# Reading a nanobody interface, side chain by side chain

The starting design is a 117-residue nanobody set against a patch of helices and loops on 2-C-methyl-D-erythritol 2,4-cyclodiphosphate synthase from Mycoplasmoides gallisepticum. Every structure and binding outcome here is computed, and none has been measured.

Target sequence: MNIRIGQGFDSHKLKTKKNSRVFLGGIPVRTDQQLIANSDGDVVLHALSDAVLGCGSFGDIGMYFDENDLSNKGLDSKTILNYCLKLIKKLKLEFVNIDLTIFAQDIRIDPIRFEIKSSLMKLTGCNSVNVKAKSYEEPKNEIACSCVVLMNTNK

Starting binder: QLQLVESGGGLVQAGGSMRLSCAASGFGDIFMMGWHRQAPGKQRELVAKIAYGVALYDDSVKGRFTISRDNTKNTVYLQMNSLKVEDTAVYYCAAAVRRPSGRKDYWGQGTQVTVSS

The predicted pose of the binder on its target:
Amino acid sequence: MNIRIGQGFDSHKLKTKKNSRVFLGGIPVRTDQQLIANSDGDVVLHALSDAVLGCGSFGDIGMYFDENDLSNKGLDSKTILNYCLKLIKKLKLEFVNIDLTIFAQDIRIDPIRFEIKSSLMKLTGCNSVNVKAKSYEEPKNEIACSCVVLMNTNK
Amino acid sequence: QLQLVESGGGLVQAGGSMRLSCAASGFGDIFMMGWHRQAPGKQRELVAKIAYGVALYDDSVKGRFTISRDNTKNTVYLQMNSLKVEDTAVYYCAAAVRRPSGRKDYWGQGTQVTVSS
């Protein structure tokens, strides 16, 4: 039995812009906050991708998708995740569980919690996904995600 | 001496095929190799890359181009099928090496690919 743990973290600053949209776990969320990012800025998918890479000791997202590379501008976070999943598949690791926490002040997570969980189950094939939400103790113009992934070899 | 040497470029009719090669010499362990292209007046853009046998393609070439790598020779290939006039560009080979502070990229001089109608 080969057990691997990985963790990931991602955050982006927010600015006020009415009638905006933020993606969380591939789920579009209407809000009056706009991400300051070069990509779609899905902190859930990015933190999950880093955690998956961690399970395989493959480094982090930046090793494969350099923030300063203009060809990565506007890159879909699902594309990043799928690439990381293909890398981990080479090691014949399977998900045991995914546990993540979304940190947000002015974007409500509770109404979409189960949609995010369902989306991640579909994207990863993992049946054990837990989505938690936290507010910042003091107001912040930021959204973040922390993710932990456990994997093992199939039998 | 670190070198990336591209070959295989040239002139081809639309609908045709072409294979690019890039040999890396003087490098240690290269964890990722790829191809980028730059058309006149355009920004350089990713075409395809490969790490640990896992390829990623730009949507504009998916299904038509295939990247592969021979790790024993540190050589990357780009098989280009069903070529279109809009594929005309200078194609650059890239190699990424791990550093303590991240990665360092190396680039070839580029090879011209011209697709005529």
């Amino acid at each position: 039995m080969n057990i691997r743990i990985g963790q990931g973290f991602d955050s982006h600053k927010l600015k006020t812009k009415k009638n905006s949209r933020v993606f969380l776990g591939g789920i579009p969320v209407r809000t009056d906050q706009q991400l300051i990012a070069n990509s779609d800025g899905d902190v859930v998918l990015h933190a999950l991708s880093d955690a998956v890479l961690g399970c395989g000791s493959f480094g982090d997202i930046g090793m494969y998708f350099d923030e300063n590379d203009l060809s990565n501008k506007g890159l879909d976070s699902k594309t990043i995740l799928n690439y990381c999943l293909k890398l981990i598949k080479k090691l014949k690791l399977e998900f045991v569980n995914i546990d993540l926490t979304i940190f947000a002040q002015d974007i409500r997570i509770d109404p979409i919690r189960f949609e995010i969980k369902s989306s991640l189950m579909k994207l990863t094939g993992c049946n054990s996904v837990n989505v938690k939400a936290k507010s910042y103790e003091e107001p912040k113009n930021e959204i973040a995600c922390s993710c932990v992934v456990l994997m093992n070899t199939n039998k | 001496q670190l070198q990336l040497v591209e070959s295989g470029g040239g002139l081809v009719q639309a609908g045709g095929s072409m294979r690019l090669s890039c040999a890396a010499s003087g490098f240690g362990d290269i964890f990722m190799m790829g191809w980028h292209r730059q058309a006149p007046g355009k920004q350089r853009e990713l075409v395809a890359k490969i790490a640990y046998g896992v390829a990623l393609y730009d949507d504009s070439v998916k299904g038509r181009f295939t990247i592969s790598r021979d790790n024993t020779k540190n050589t990357v290939y780009l098989q280009m099928n069903s070529l279109k006039v809009e594929d005309t560009a200078v194609y650059y080979c890239a190699a990424a090496v791990r550093r303590p502070s991240g990665r360092k990229d190396y680039w070839g001089q580029g090879t011209q690919v011209t697709v005529s109608s």

Numbering runs sequentially along each chain, without an antibody scheme. All three binding loops reach the target. CDR1 rests on the target's Met63 and Tyr64, and CDR3 also meets Met63. CDR2 covers a largely hydrophobic target surface that includes Phe58, Tyr64, Phe65, Tyr83 and Leu87.

Each step makes one or two replacements in the parent sequence, meaning the best binder so far, and is judged against it.

## CDR1 and CDR2 around the target's Tyr64

The binder's Ala51 touches target Tyr64, while its Tyr52 lies against target Phe58, Tyr64 and Leu87. Is binding worse or better with Ala51Tyr and Tyr52Ile?

Worse, by prediction. Tyr51 reaches target Tyr64, Phe65 and Tyr83, but Ile52 meets only target Lys90. The binder shifts and loses CDR1 contacts, possibly to make room for the larger residue at 51.

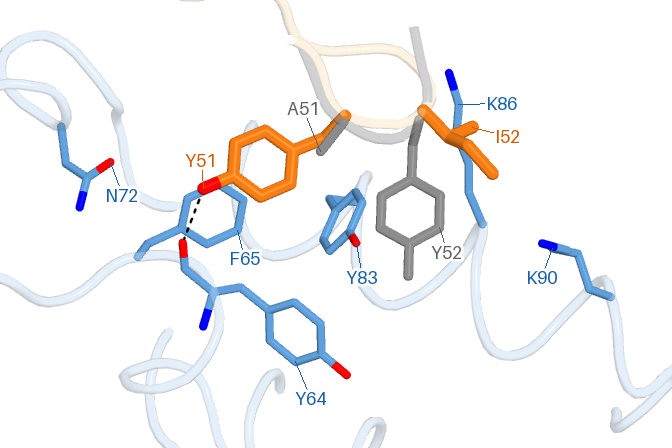
Ala51Tyr and Tyr52Ile near target Tyr64, Phe65, Tyr83 and Lys90, with the old binder overlaid on the new pose, old side chains gray, new ones orange and target residues blue. Only one of the repeated predictions is pictured each time, with dashes for its possible hydrogen bonds; a bond that most other predictions lack is treated as absent in the text.

The binder's Phe31 rests on target Met63 and Tyr64, and its Ala55 grazes target Tyr83. Do Phe31Val and Ala55Phe make a weaker binder?

Yes, it is predicted to be far weaker, with no dependable placement on the target. Either removing the ring at 31 or adding one at 55 could be responsible.

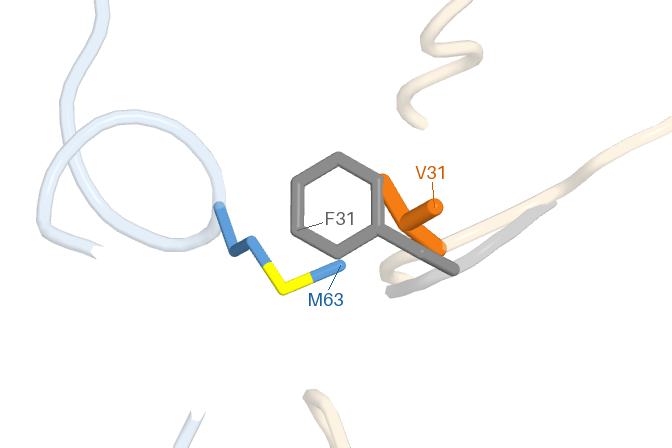
Phe31Val beside target Met63, with the old binder overlaid on the new pose.

The binder's Val54 nestles among target Tyr83, Lys86, Leu87 and Lys90, and its backbone hydrogen-bonds to that tyrosine. Should Val54Tyr, combined with Ala51Val beside target Tyr64, bind worse than the parent sequence?

Yes, it is expected to bind far worse, and its position becomes uncertain. Both replacements add bulk, so crowding is plausible.

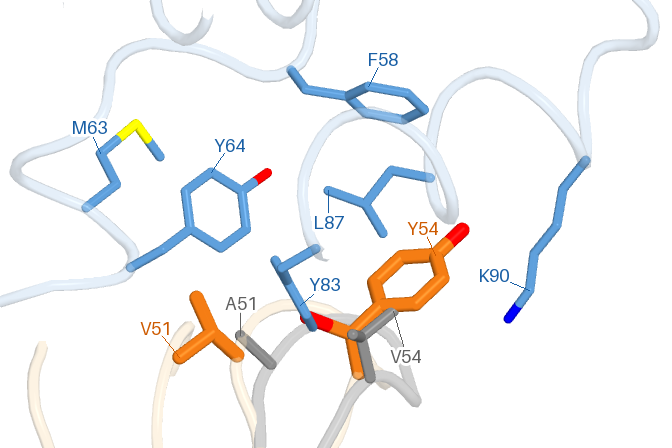
Val54Tyr and Ala51Val in an overlay on the new pose, near target Phe58, Tyr64, Tyr83 and Leu87.

## The target's Met63 and Tyr83 surfaces

In CDR3, Arg98 leans on target Met63. Does binding get worse or better with Arg98Val?

Predicted binding gets worse. Valine only brushes the methionine, and binder Ala51 loses its contact with target Tyr64. The short, branched side chain probably lacks arginine's reach.

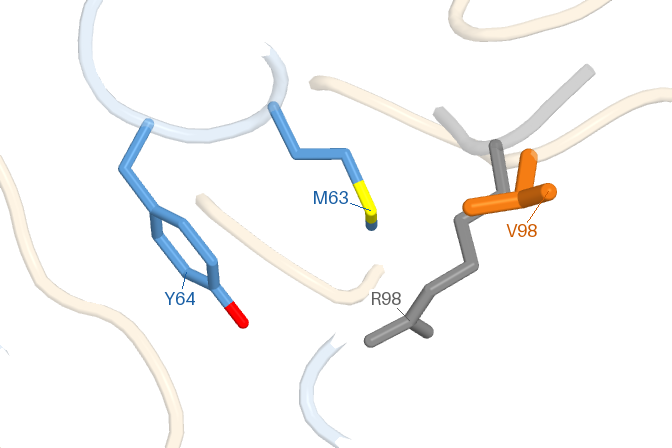
Arg98Val with target Met63 and Tyr64.

The binder's Leu56 sits against target Phe65 and Tyr83. Does Leu56Phe weaken binding?

No, it strengthens predicted binding and joins the parent sequence. Phe56 keeps both neighbors and adds target Thr79, while the backbone of binder Leu46 gains a hydrogen bond to target Ser71. A broad ring seems to fill this aromatic site more completely than leucine does.

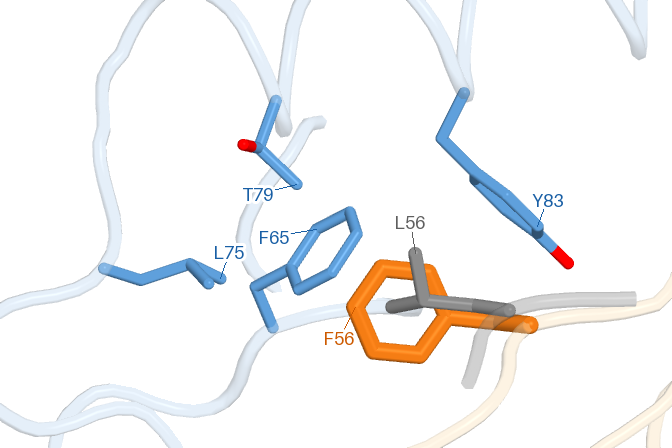
Leu56Phe among target Phe65, Leu75, Thr79 and Tyr83.

Val54Ser puts a small polar group where valine meets the target helix from Tyr83 to Lys90. Should this variant bind worse than its parent?

Yes, far worse in the prediction, which finds no convincing bound arrangement. Serine could in principle make the same backbone hydrogen bond, so the loss points to valine's nonpolar side chain.

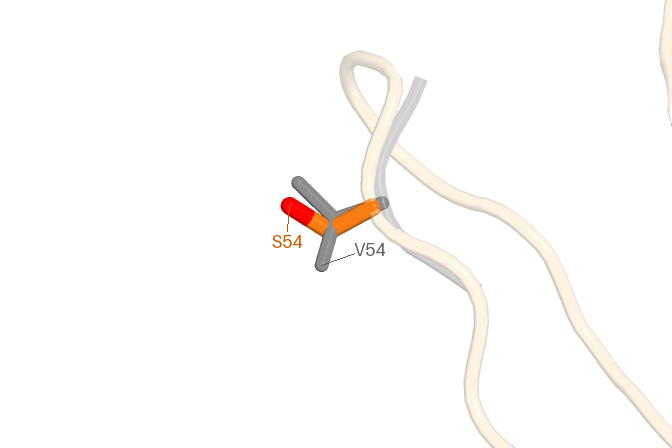
Val54Ser, with the old binder overlaid on the new pose.

Back at the arginine resting on target Met63, is binding worse or better with Arg98Leu?

Worse, as modelled. Leucine preserves that contact, but binder Arg103 stops packing against the same methionine. Since valine also falls short, hydrophobic contact alone seems insufficient here, and arginine's length or polar tip may matter.

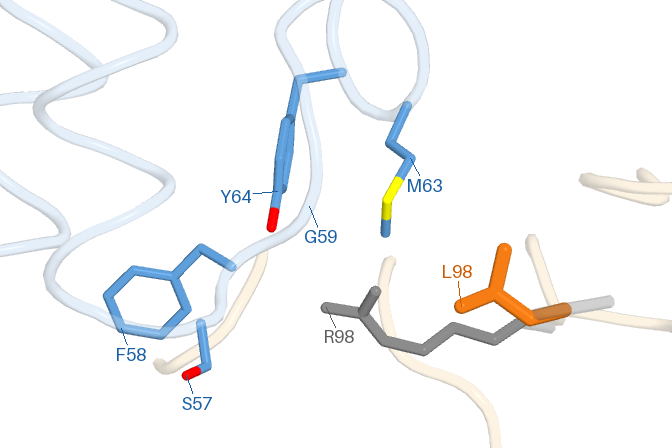
Arg98Leu near target Phe58, Met63 and Tyr64.

The binder's Lys49 donates a hydrogen bond to the backbone of target Tyr64. Does Lys49Tyr, together with Arg98Val beside target Met63, make the binder weaker?

Yes, computed binding is far weaker, and no reliable pose emerges. Arg98Val alone costs less in an earlier parent, which suggests that replacing the lysine adds damage of its own.

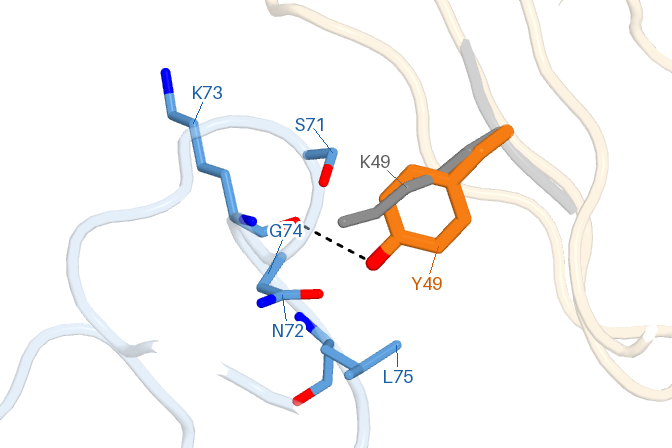
Lys49Tyr in an overlay on the new pose, beside target residues Ser71 through Leu75.

The binder's Val54 and Phe56 both touch target Tyr83, with the former reaching toward target Lys90 and the latter toward target Phe65. Should a variant with Val54Gln and Phe56Val bind worse?

Yes, the prediction is far worse, and too uncertain to assign contacts. Making one position polar while shrinking the other probably undermines their shared hydrophobic patch.

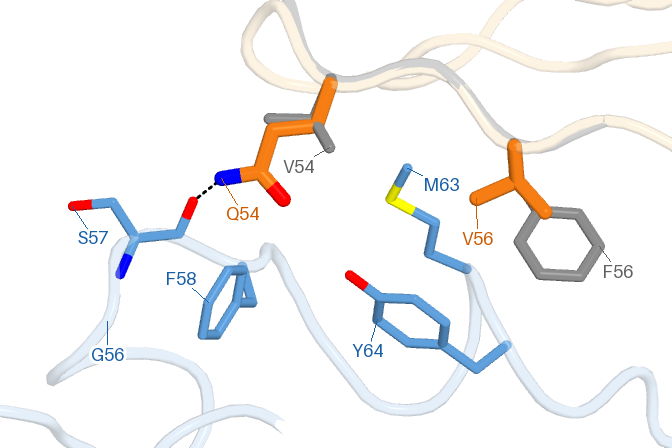
Val54Gln and Phe56Val in an overlay on the new pose, near target Phe58, Met63 and Tyr64.

## The CDR2 turn and its neighbors

The binder's Tyr52 now lies on target Phe58 and Leu87, while its Ala55 skims target Tyr83. Is binding worse or better with Tyr52Arg and Ala55Pro?

Neither: predicted binding is about the same, so the parent sequence stays. Arg52 keeps both contacts and hydrogen-bonds to target Tyr64, while Pro55 remains peripheral. Arginine's long carbon chain may stand in for the ring.

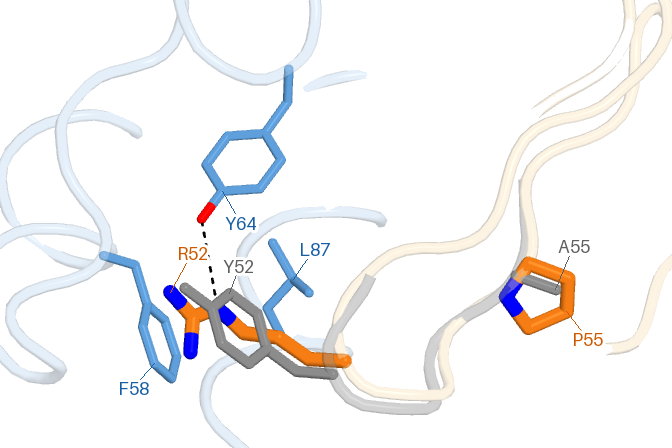
Tyr52Arg and Ala55Pro with target Phe58, Tyr64 and Leu87.

The binder's Asp29 has no lasting contact with the target. Does Asp29Ser, paired with Ala55Pro at the edge of target Tyr83, weaken binding?

No, predicted binding is slightly stronger, and both replacements are carried forward. Neither adds a contact that explains the gain. Proline might stiffen the turn, but its effect is not isolated.

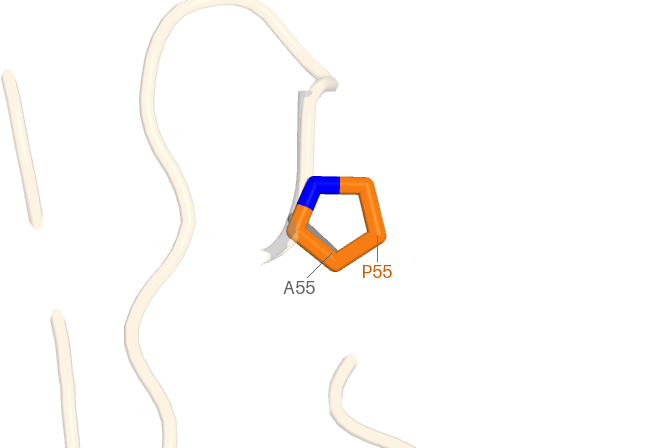
Close-up of Ala55Pro in the binder.

Val54Ile adds one carbon to the side chain lodged among target Tyr83, Lys86, Leu87 and Lys90. Should it bind worse than the parent sequence?

Yes, it is expected to bind worse. Isoleucine retains valine's contacts, and the backbone of binder Tyr52 even gains a hydrogen bond to target Lys90. The contacts leave the loss unexplained, though the site may be sensitive to shape.

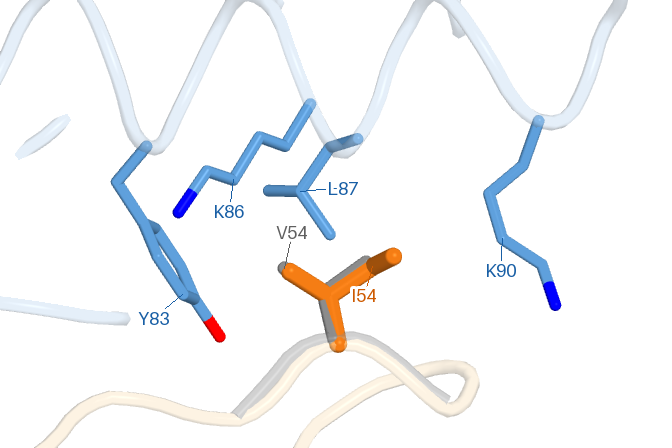
Val54Ile against target Tyr83, Lys86, Leu87 and Lys90.

The binder's Phe56 contacts target Phe65, Thr79 and Tyr83, and its Gly102 just reaches target Met63. Is binding worse or better with Phe56Leu and Gly102Glu?

Far worse, by prediction. Leu56 loses target Thr79, Glu102 finds no stable partner, and the binder's framework lets go of target Leu70 and Ser71. This fits the earlier preference for phenylalanine, although glutamate may share the blame.

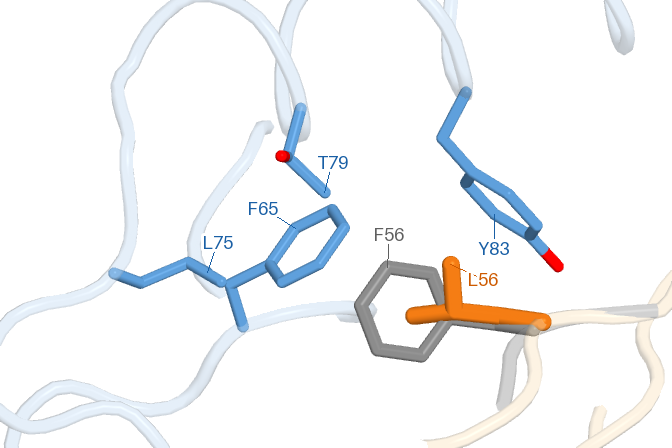
Phe56Leu among target Phe65, Leu75, Thr79 and Tyr83.

The binder's Gly53 makes only glancing contact with target Lys90. Does Gly53Trp make a weaker binder?

Yes, modelled binding is far weaker. Tryptophan touches target Phe58, Leu87 and Lys90 and hydrogen-bonds to the backbone of target Lys86. However, binder Tyr52 loses target Leu87, and the framework contacts with target Leu70 and Ser71 disappear. The large ring may displace its neighbors, or the turn may need glycine's flexibility.

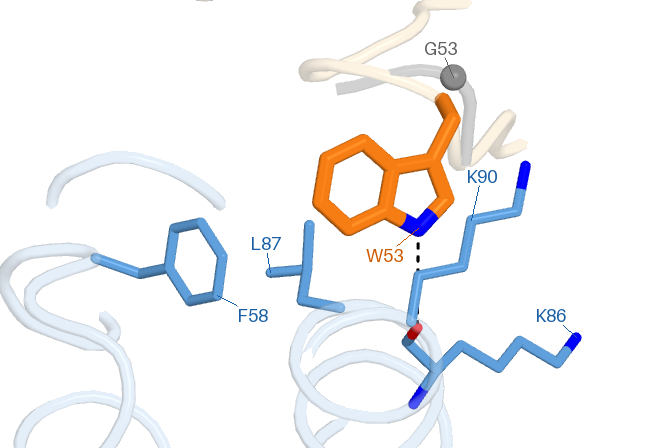
Gly53Trp with target Phe58, Lys86, Leu87 and Lys90.

## CDR3 and the surrounding loops

The binder's Arg103 lies along target Met63 and hydrogen-bonds to its backbone, while binder Pro55 grazes target Tyr83. Should the variant with Pro55Phe and Arg103Met bind worse?

Yes, it is predicted to bind far worse and cannot be placed reliably. Methionine's side chain cannot donate that hydrogen bond, and phenylalanine may disturb the turn, but their effects cannot be separated.

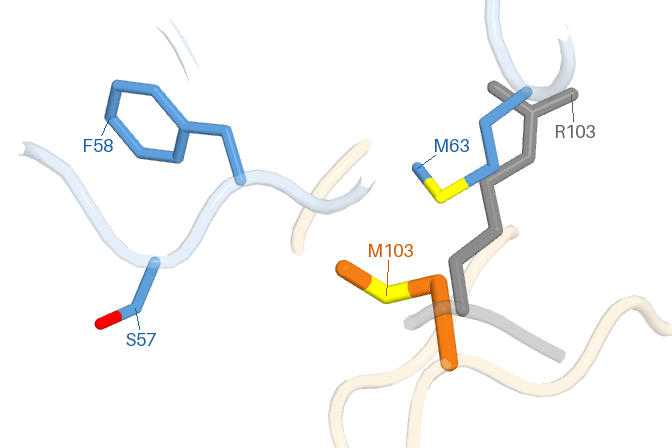
Arg103Met in an overlay on the new pose, near target Ser57, Phe58 and Met63.

Neither Gly28 nor Ala96 in the binder touches the target consistently. Is binding worse or better with Gly28Ser and Ala96Tyr?

Slightly better in the prediction, so both enter the parent sequence. The new residues also lack steady contacts, but binder Arg103 gains a salt bridge to target Asp66, even as binder Asp105 brings a like charge near it. An indirect adjustment of the loops is plausible.

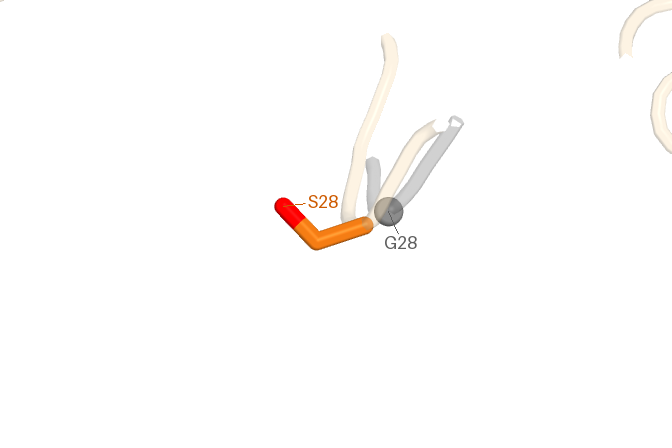
Close-up of Gly28Ser in the binder.

The binder's Val54 still sits on the target helix bearing Tyr83, and its Gly102 brushes target Met63. Do Val54Ile and Gly102Leu weaken binding?

Yes, predicted binding is weaker. Ile54 keeps the same neighbors, Leu102 makes no lasting contact, and binder Arg98 loses a hydrogen bond to the backbone of target Phe58. The result resembles Val54Ile alone, so leucine's contribution is unclear.

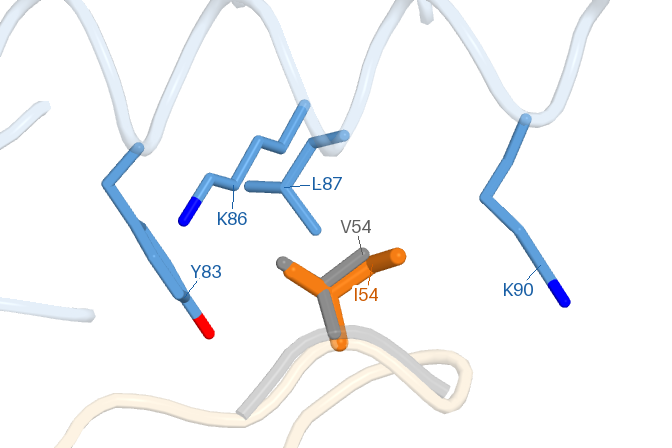
Val54Ile beside target Tyr83, Lys86, Leu87 and Lys90.

## The whole interface

The best design carries Gly28Ser, Asp29Ser, Ala55Pro, Leu56Phe and Ala96Tyr. It is predicted to bind far better than the start, with a confidently modelled interface.

Final binder: QLQLVESGGGLVQAGGSMRLSCAASGFSSIFMMGWHRQAPGKQRELVAKIAYGVPFYDDSVKGRFTISRDNTKNTVYLQMNSLKVEDTAVYYCAAYVRRPSGRKDYWGQGTQVTVSS

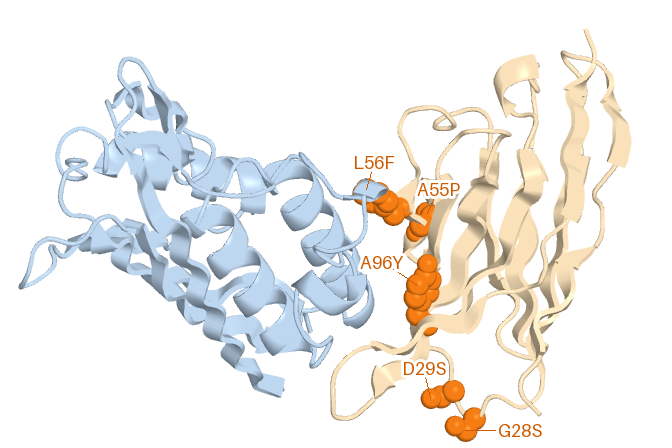
The final complex, with the target pale blue, the binder pale orange and side chains that differ from the start as orange spheres.

The predictions favor a closely fitted hydrophobic CDR2. Binder position 56 does better with phenylalanine than leucine against target Phe65, Thr79 and Tyr83, the only gain traced to a single replacement. Position 54 favors valine over both polar serine and slightly larger isoleucine. Position 52 appears to accept tyrosine or arginine, each able to reach target Phe58 and Leu87.

Around target Met63 and Tyr64, the favored designs combine packing from binder Phe31, Met32 and Ala51 with long, positively charged side chains. The binder's Lys49, Arg98 and Arg103 all hydrogen-bond to the target backbone, though only Arg98 is tested alone. Framework residues Gln43 and Leu46 extend the interface to target Leu70 and Ser71.

The predictions argue against tryptophan at binder position 53 and valine or leucine at 98. Paired replacements also suggest, less firmly, keeping 51 small, leaving glycine at 102 and avoiding phenylalanine at 55. On this surface, extra bulk is favored only where it leaves the surrounding packing and hydrogen bonds in place.